The target was a SnoaL-like domain-containing protein from Actinomycetes.

Target sequence: MTSTTTVIDRLVEAINAHDLDAIETCFAPGYSVTTPAHPARSFTGRENVRRNWEGILAAHPTVYARAESRVHSGDEIWAEWEYTSDVGEHGQFWFRGVAITVISQGVIESARFYVEPVDTEGSPVRW

Starting minibinder sequence: SKELVKKAEREFKKIYEVGGKMMLDVEIETYYKHLMKKNPDLPDEDREEIKKIYEKYYNLSLKKN

The predicted pose of the binder on its target:
């Protein structure tokens, strides 16, 4: 039995429906995420995924997500993500980058997250 | 203006209270940058007061569980 629908597809649909229950169910209860470029942002527990999205949806009601250029490698899915919104009262929610998700039993068990805010201001690049 | 400073403090507090940890520091910074871009002619005193409020909530966001 072959299916082209993945938990990543479910997550994109859940985010774009702004459905917090559906978002949370995409993750294992003990979900963990690391953010190697910003270690302080790392967390555990899928209830914190829900809390993160609750805040985002409240502040940016037009936000939507895309996950493209996917590569399957063993239990991992590597994808280029974009989250974007209209410019609103709190600015624009706008992020791009790669997330690497470990899938187990149809849910996201863990992730490594390299997704960063998009900066279009033309400021000098700093290394 | 004092009215903008008061509004900014209310909005920073709201963002902090509603948000979860992972993106909260970025949300706080995003609002700050938006606010500064939208109000380029702010008096220096008001700009500094908003910056202090921003720094308070940014630091709180790093400690939120």
């Amino acid at each position: 039995m072959t299916s082209t629908t993945t938990v990543i597809d479910r997550l994109v649909e859940a985010i774009n429906a702004h459905d917090l229950d559906a978002i949370e169910t995409c993750f294992a209860p003990g979900y963990s995420v690391t953010t190697p470029a910003h270690p302080a942002r790392s967390f555990t527990g899928r209830e914190n995924v829900r809390r993160n999205w609750e805040g985002i949806l409240a502040a940016h009601p037009t936000v939507y997500a895309r996950a493209e250029s996917r590569v399957h490698s063993g239990d991992e899915i590597w994808a280029e993500w974009e989250y974007t919104s209209d410019v609103g009262e709190h600015g624009q929610f706008w992020f791009r980058g790669v997330a690497i998700t470990v899938i187990s039993q149809g849910v996201i068990e863990s992730a490594r997250f390299y997704v960063e805010p998009v900066d279009t201001e033309g400021s000098p690049v700093r290394w | 203006s004092k009215e903008l400073v008061k509004k900014a403090e209310r909005e920073f507090k709201k963002i902090y209270e509603v948000g979860g940890k992972m993106m909260l520091d970025v949300e706080i910074e995003t609002y700050y940058k938006h606010l500064m871009k939208k109000n380029p002619d702010l008096p220096d005193e008001d700009r500094e007061e908003i910056k202090k409020i921003y720094e308070k909530y940014y630091n709180l966001s790093l400690k939120k569980n």

All structures and outcomes described here were computed, and none was measured in an experiment.

The first variant, N65R, changed the binder's C-terminal residue, whose backbone hydrogen-bonded to target R51. Predicted binding was unchanged. The arginine lay against target A40 and R41, where repulsion from R41 may have offset the added contact. Hydrogen bonds from binder K21 to the target A40 backbone and from binder E27 to target H60 also disappeared. The starting sequence remained the working design.

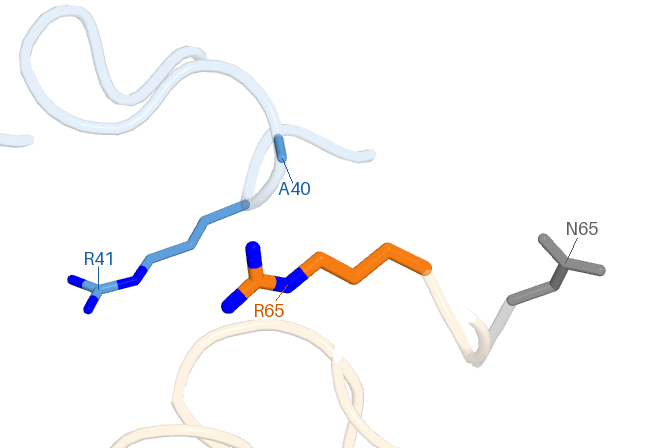
N65R near target A40 and R41, with the old binder overlaid on the new pose; old side chains are gray, new ones orange and target residues blue. Only one of the repeated predictions is pictured each time, with dashes for its possible hydrogen bonds; the text goes by what most predictions agree on, which may be fewer bonds.

N65L put a hydrophobic side chain at the same position, in place of the asparagine that met target R51. The modelled interaction was about as strong as before. Leucine made no persistent target contact, suggesting that the terminal hydrogen bond contributed little.

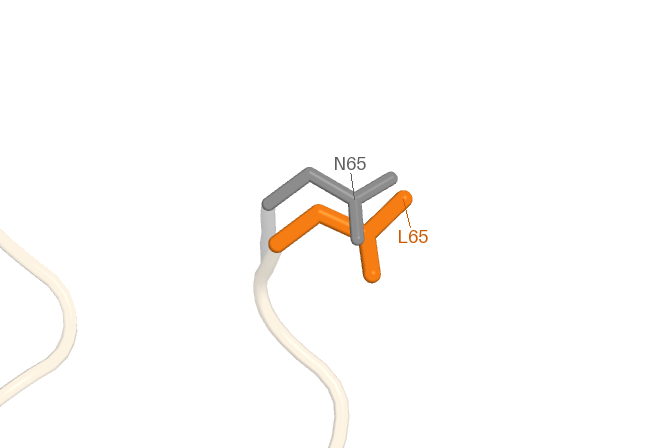
N65L, with no target residue close enough to be drawn.

K7E/I15S/Y31W altered the binder's contacts with one target loop. K7, in helix 1, formed a salt bridge with target E89, while I15 (helix 1) and Y31 (helix 2) rested against target H90. The combination was computed to be unfavorable, and the binder could not be placed reliably. Charge reversal beside E89 and the loss of hydrophobic surface beside H90 were plausible causes, but the replacements were not separated.

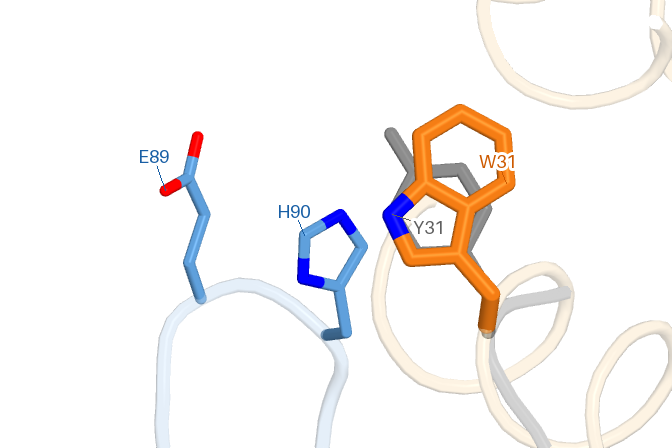
Y31W from K7E/I15S/Y31W, with target E89 and H90.

Y31F removed only the hydroxyl from the binder ring touching target H90. This gave neither a predicted gain nor a loss. Phenylalanine kept the contact, so the hydroxyl appeared dispensable. The salt bridge between binder K37 and target E121 was lost without evident cost.

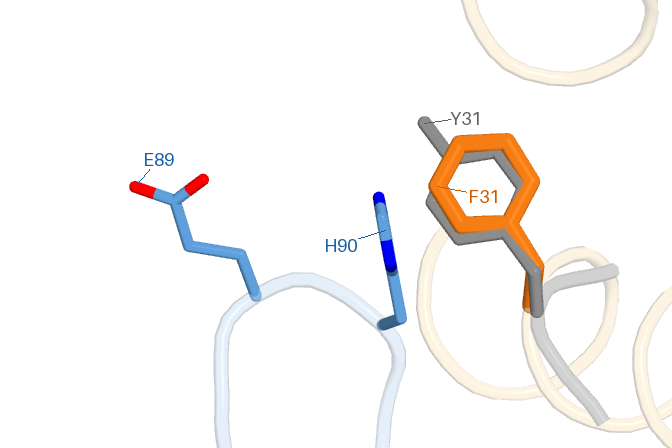
Y31F beside target E89 and H90.

V26F enlarged a helix 2 residue that lay against target F95 and P117. Predicted binding stayed level. The ring touched the same partners, apparently finding nothing further to bury, and binder E27 lost its hydrogen bond to target H60.

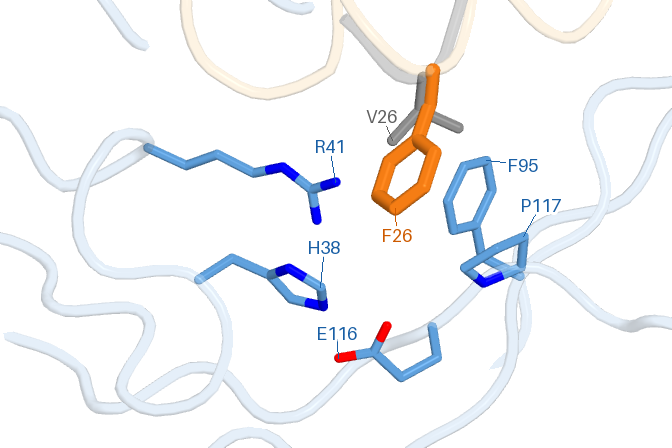
V26F with target H38, R41, F95, E116 and P117.

V26A/K37N shortened that valine and replaced the helix 2 lysine paired with target E121. The pair was computed to be neutral. Alanine still reached target F95 and P117, suggesting that size mattered little there, while asparagine had no lasting partner. Binder H34 gained a hydrogen bond to the target E89 backbone, and the bond from binder E27 to target H60 was again absent. The working design was still the starting sequence.

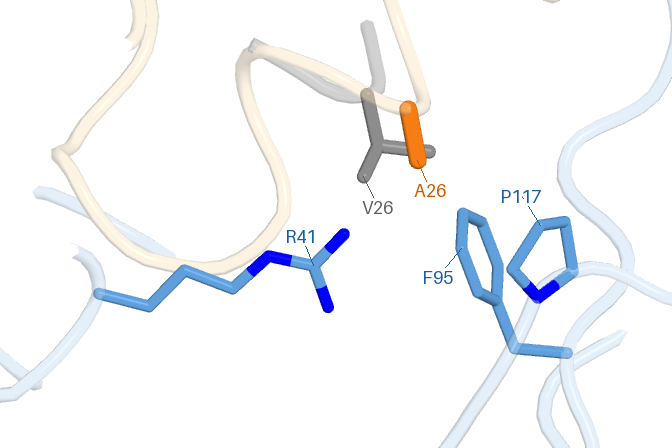
V26A from V26A/K37N, with target R41, F95 and P117.

E11Y replaced a helix 1 glutamate that hydrogen-bonded to target H90 and sat near the like charge of target E89. The result was a predicted loss. No dependable binding arrangement emerged, so contacts could not explain it, although a rigid ring may have fitted poorly beside this loop.

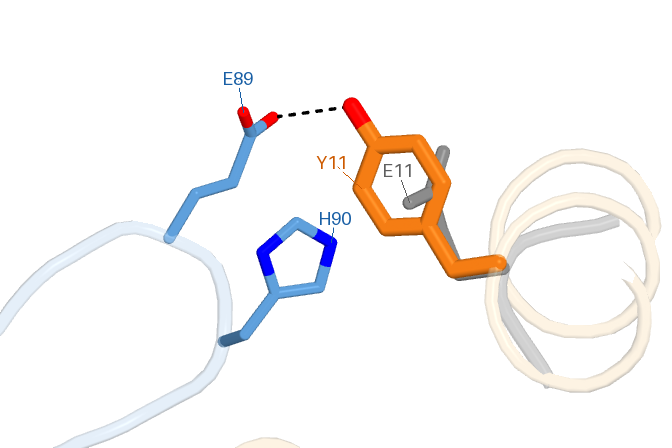
E11Y beside target E89 and H90.

M23F changed a methionine at the start of helix 2 that touched target F113. Predicted binding was improved. The phenylalanine kept that contact and also reached target I56, Y83, F93 and F95, while binder M22 gained contact with target T35. The ring probably filled this largely aromatic pocket more completely than the slender methionine had. M23F entered the working design.

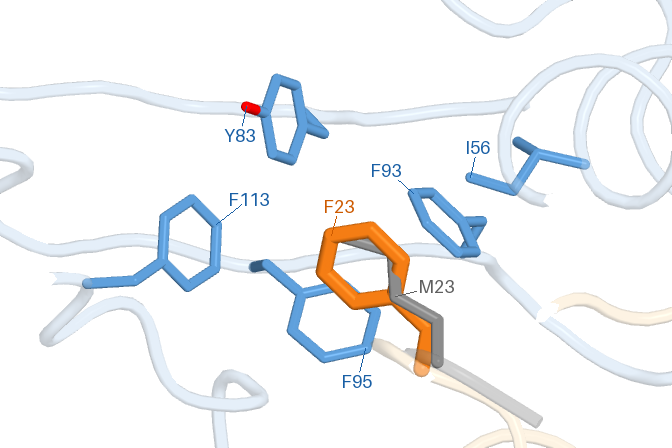
M23F among target I56, Y83, F93, F95 and F113.

K21E/D25N changed two charged binder residues. K21, in the loop between helices 1 and 2, lay along target R41 and hydrogen-bonded to the backbones of target A40 and S42. D25, in helix 2, formed a salt bridge with R41. The modelled interaction got weaker. E21 kept only the backbone hydrogen bond to target N52, and N25 merely grazed R41. Binder F23 also lost contact with target I56 and Y83. Glutamate cannot donate hydrogen bonds to backbone carbonyls and asparagine cannot form a salt bridge, so either replacement may have loosened the interface. Neither was kept.

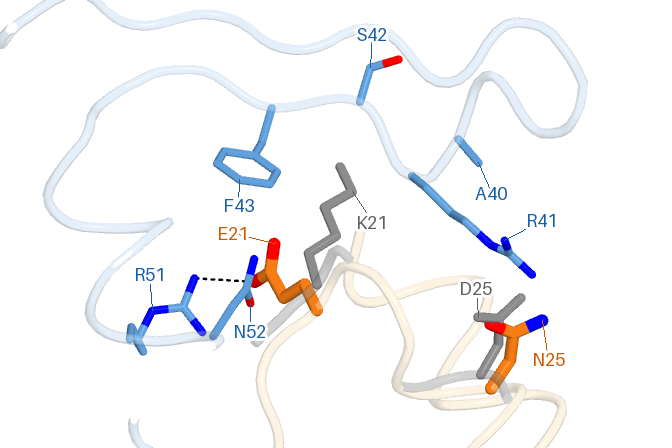
K21E/D25N with target A40, R41, S42, F43, R51 and N52.

F12L/Y31W combined a replacement at helix 1 residue F12, which had no consistent target contact, with a larger ring at the position facing target H90. This produced a predicted gain. L12 remained off the interface and W31 still touched H90. Binder M22 and F23 now touched target N52, and binder E27 met target I56, while binder E11 lost its contact with the target loop. The binder may have settled slightly differently, but neither replacement could be credited alone. Both were carried forward.

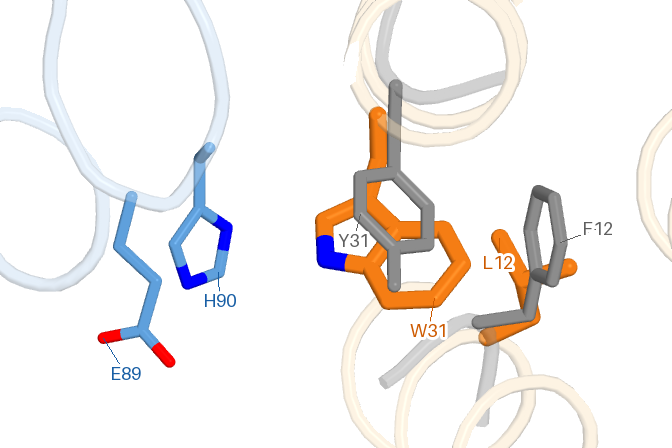
F12L/Y31W with target E89 and H90.

E27L/W31Y/I53L came next. Binder E27, in helix 2, touched target I56 and F93 and hydrogen-bonded to target H60. Binder W31 rested on target H90, and I53, in helix 3, had no stable target contact. The combination was computed to be favorable. L27 kept the I56 and F93 contacts but gave up H60, the restored Y31 touched H90, and L53 stayed off the interface. Binder E11 regained its hydrogen bond to H90 and binder V18 met target E54, while binder M22 lost its packing against target V33, T35 and N52. Removing a charge from hydrophobic surroundings was a plausible explanation, though E27L was not tested alone. This variant became the working design.

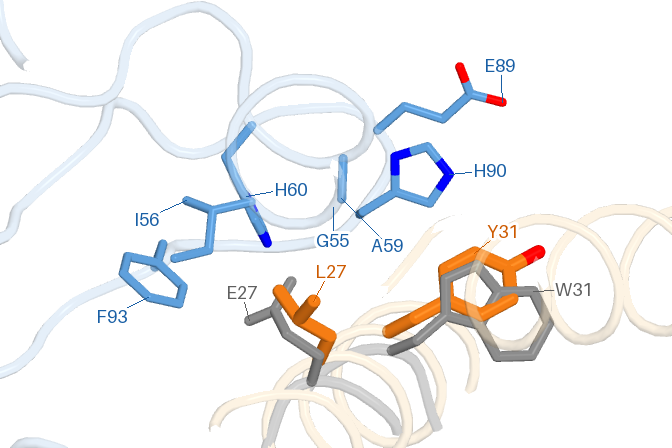
E27L and W31Y with target G55, I56, A59, H60, E89, H90 and F93.

H34L replaced a helix 2 histidine that hydrogen-bonded to the backbone of target G88 and lay against target H90 and G91. Predicted binding was reduced. Leucine touched target E89, H90 and G91 but could not supply the hydrogen bond, and the salt bridge from binder K7 to E89 also disappeared. The histidine, which was retained, probably helped hold this target loop in position.

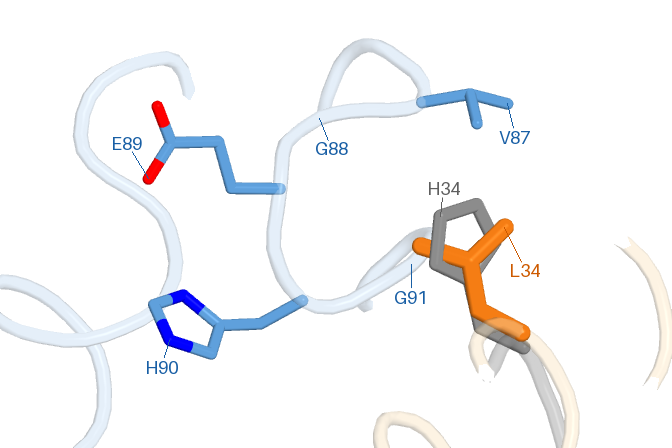
H34L against target V87, G88, E89, H90 and G91.

M22N changed a binder loop residue whose side chain touched target F43 and F113 and whose backbone hydrogen-bonded to target N52. A large predicted loss followed. Asparagine kept the backbone bond and the F43 contact, and added hydrogen bonds to N52 and the target R41 backbone. However, it no longer reached F113, and binder K21 lost its bond to target S42. The new polar contacts apparently could not make up for a hydrophobic side chain buried against aromatic rings.

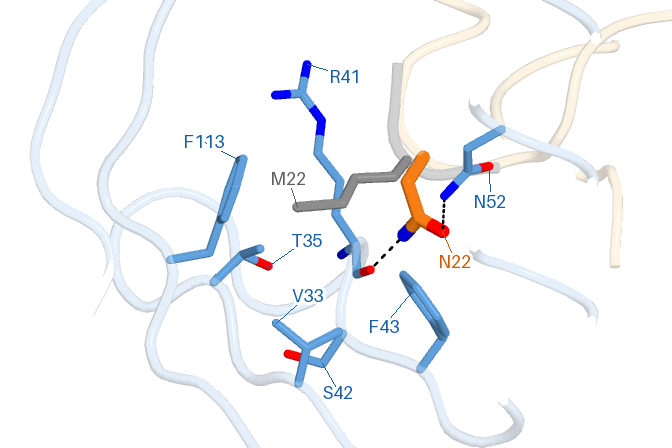
M22N with target V33, T35, R41, S42, F43, N52 and F113.

V18K introduced a positive charge at the end of helix 1, where valine touched target E54. The modelled interaction was essentially unaltered. Lysine only brushed target R51, E54, G55 and A58 and formed no salt bridge, which suggested an exposed, tolerant site. The working design kept valine.

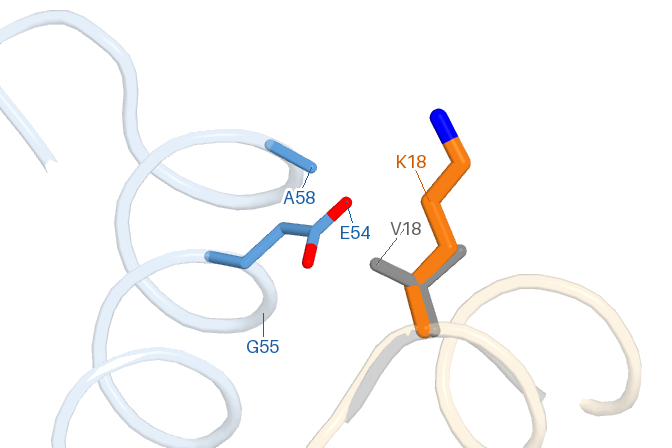
V18K near target E54, G55 and A58.

E11K reversed the charge of the binder glutamate that lay near target E89 and hydrogen-bonded to target H90. Predicted binding was unchanged. Lysine formed a salt bridge with E89 but lost the H90 bond, possibly an even exchange, and it was not adopted. Unlike tyrosine, both flexible, charged side chains seemed to suit this position.

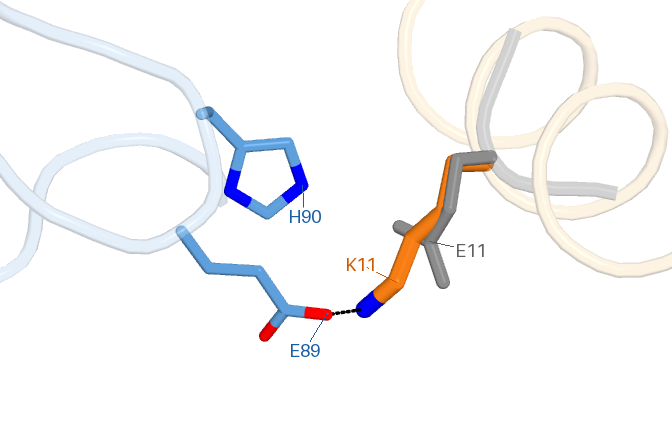
E11K beside target E89 and H90.

G19F added a ring to a binder loop glycine that made only glancing contact with target R51 and G55. It was computed to be strongly unfavorable, and the binder's position became uncertain. The ring may have collided with the target helix, or the loop may have needed a backbone conformation that glycine adopts most easily.

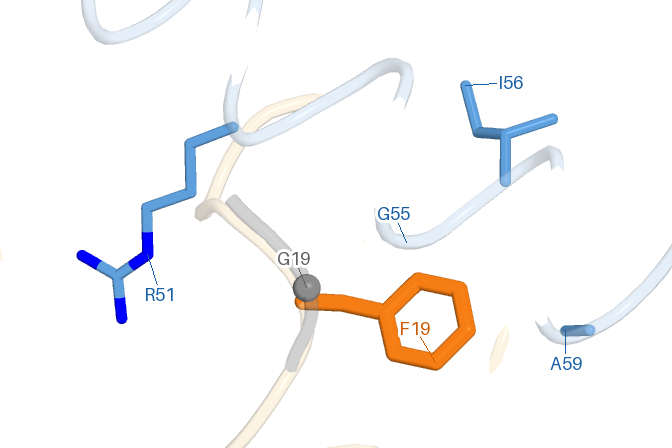
G19F with target R51, G55, I56 and A59.

L27D placed a short acid where binder leucine touched target I56 and F93. The modelled interaction got much weaker, and no reliable complex was predicted. Glutamate had been tolerated here in earlier designs, so charge alone was an unlikely explanation. Aspartate probably lacked the length to cover the hydrophobic surface or reach target H60, and it also tends to destabilize helices.

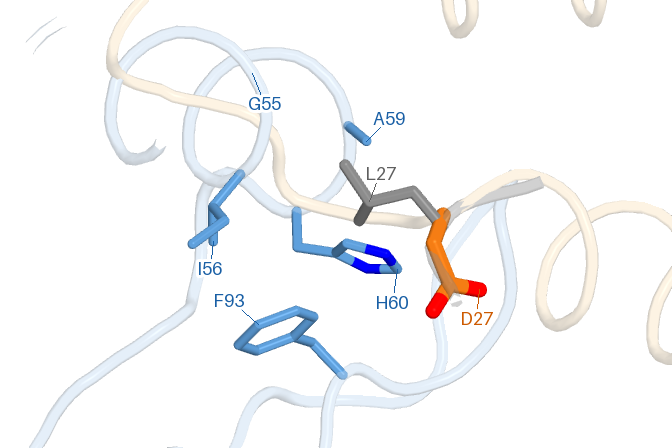
L27D overlaid on the earlier design's pose, with target G55, I56, A59, H60 and F93.

The best design overall differed from the start by F12L/M23F/E27L/I53L. Its predicted binding was greatly improved, and its interface was modelled with confidence.

Final sequence: SKELVKKAERELKKIYEVGGKMFLDVLIETYYKHLMKKNPDLPDEDREEIKKLYEKYYNLSLKKN

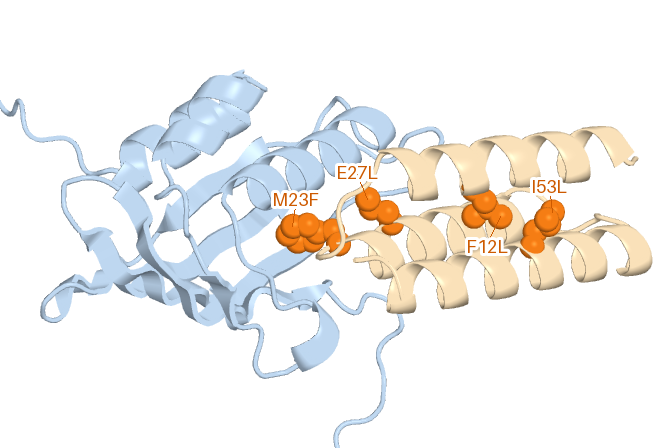
The final complex, with the target in pale blue, the binder in pale orange and the side chains that differ from the start as orange spheres.

Overall, the predictions favored a hydrophobic center on the binder: methionine at 22 against target F43 and F113, an aromatic ring at 23 among target I56, Y83, F93, F95 and F113, and probably leucine at 27 against target I56 and F93. Around it, they favored keeping binder G19, the K21 and D25 pair at the target A40–S42 segment, and H34 bonded to the target G88 backbone. Target H90 accepted any of the aromatic rings tried at binder position 31, and binder K7 and I15 stayed beside the same loop in the best design. Binder positions 18, 26 and 65 tolerated the replacements tried, and position 11 accepted either charge. The predictions argued against short polar or acidic side chains at 22 and 27, bulky rings at 11 and 19, and a nonpolar residue in place of H34.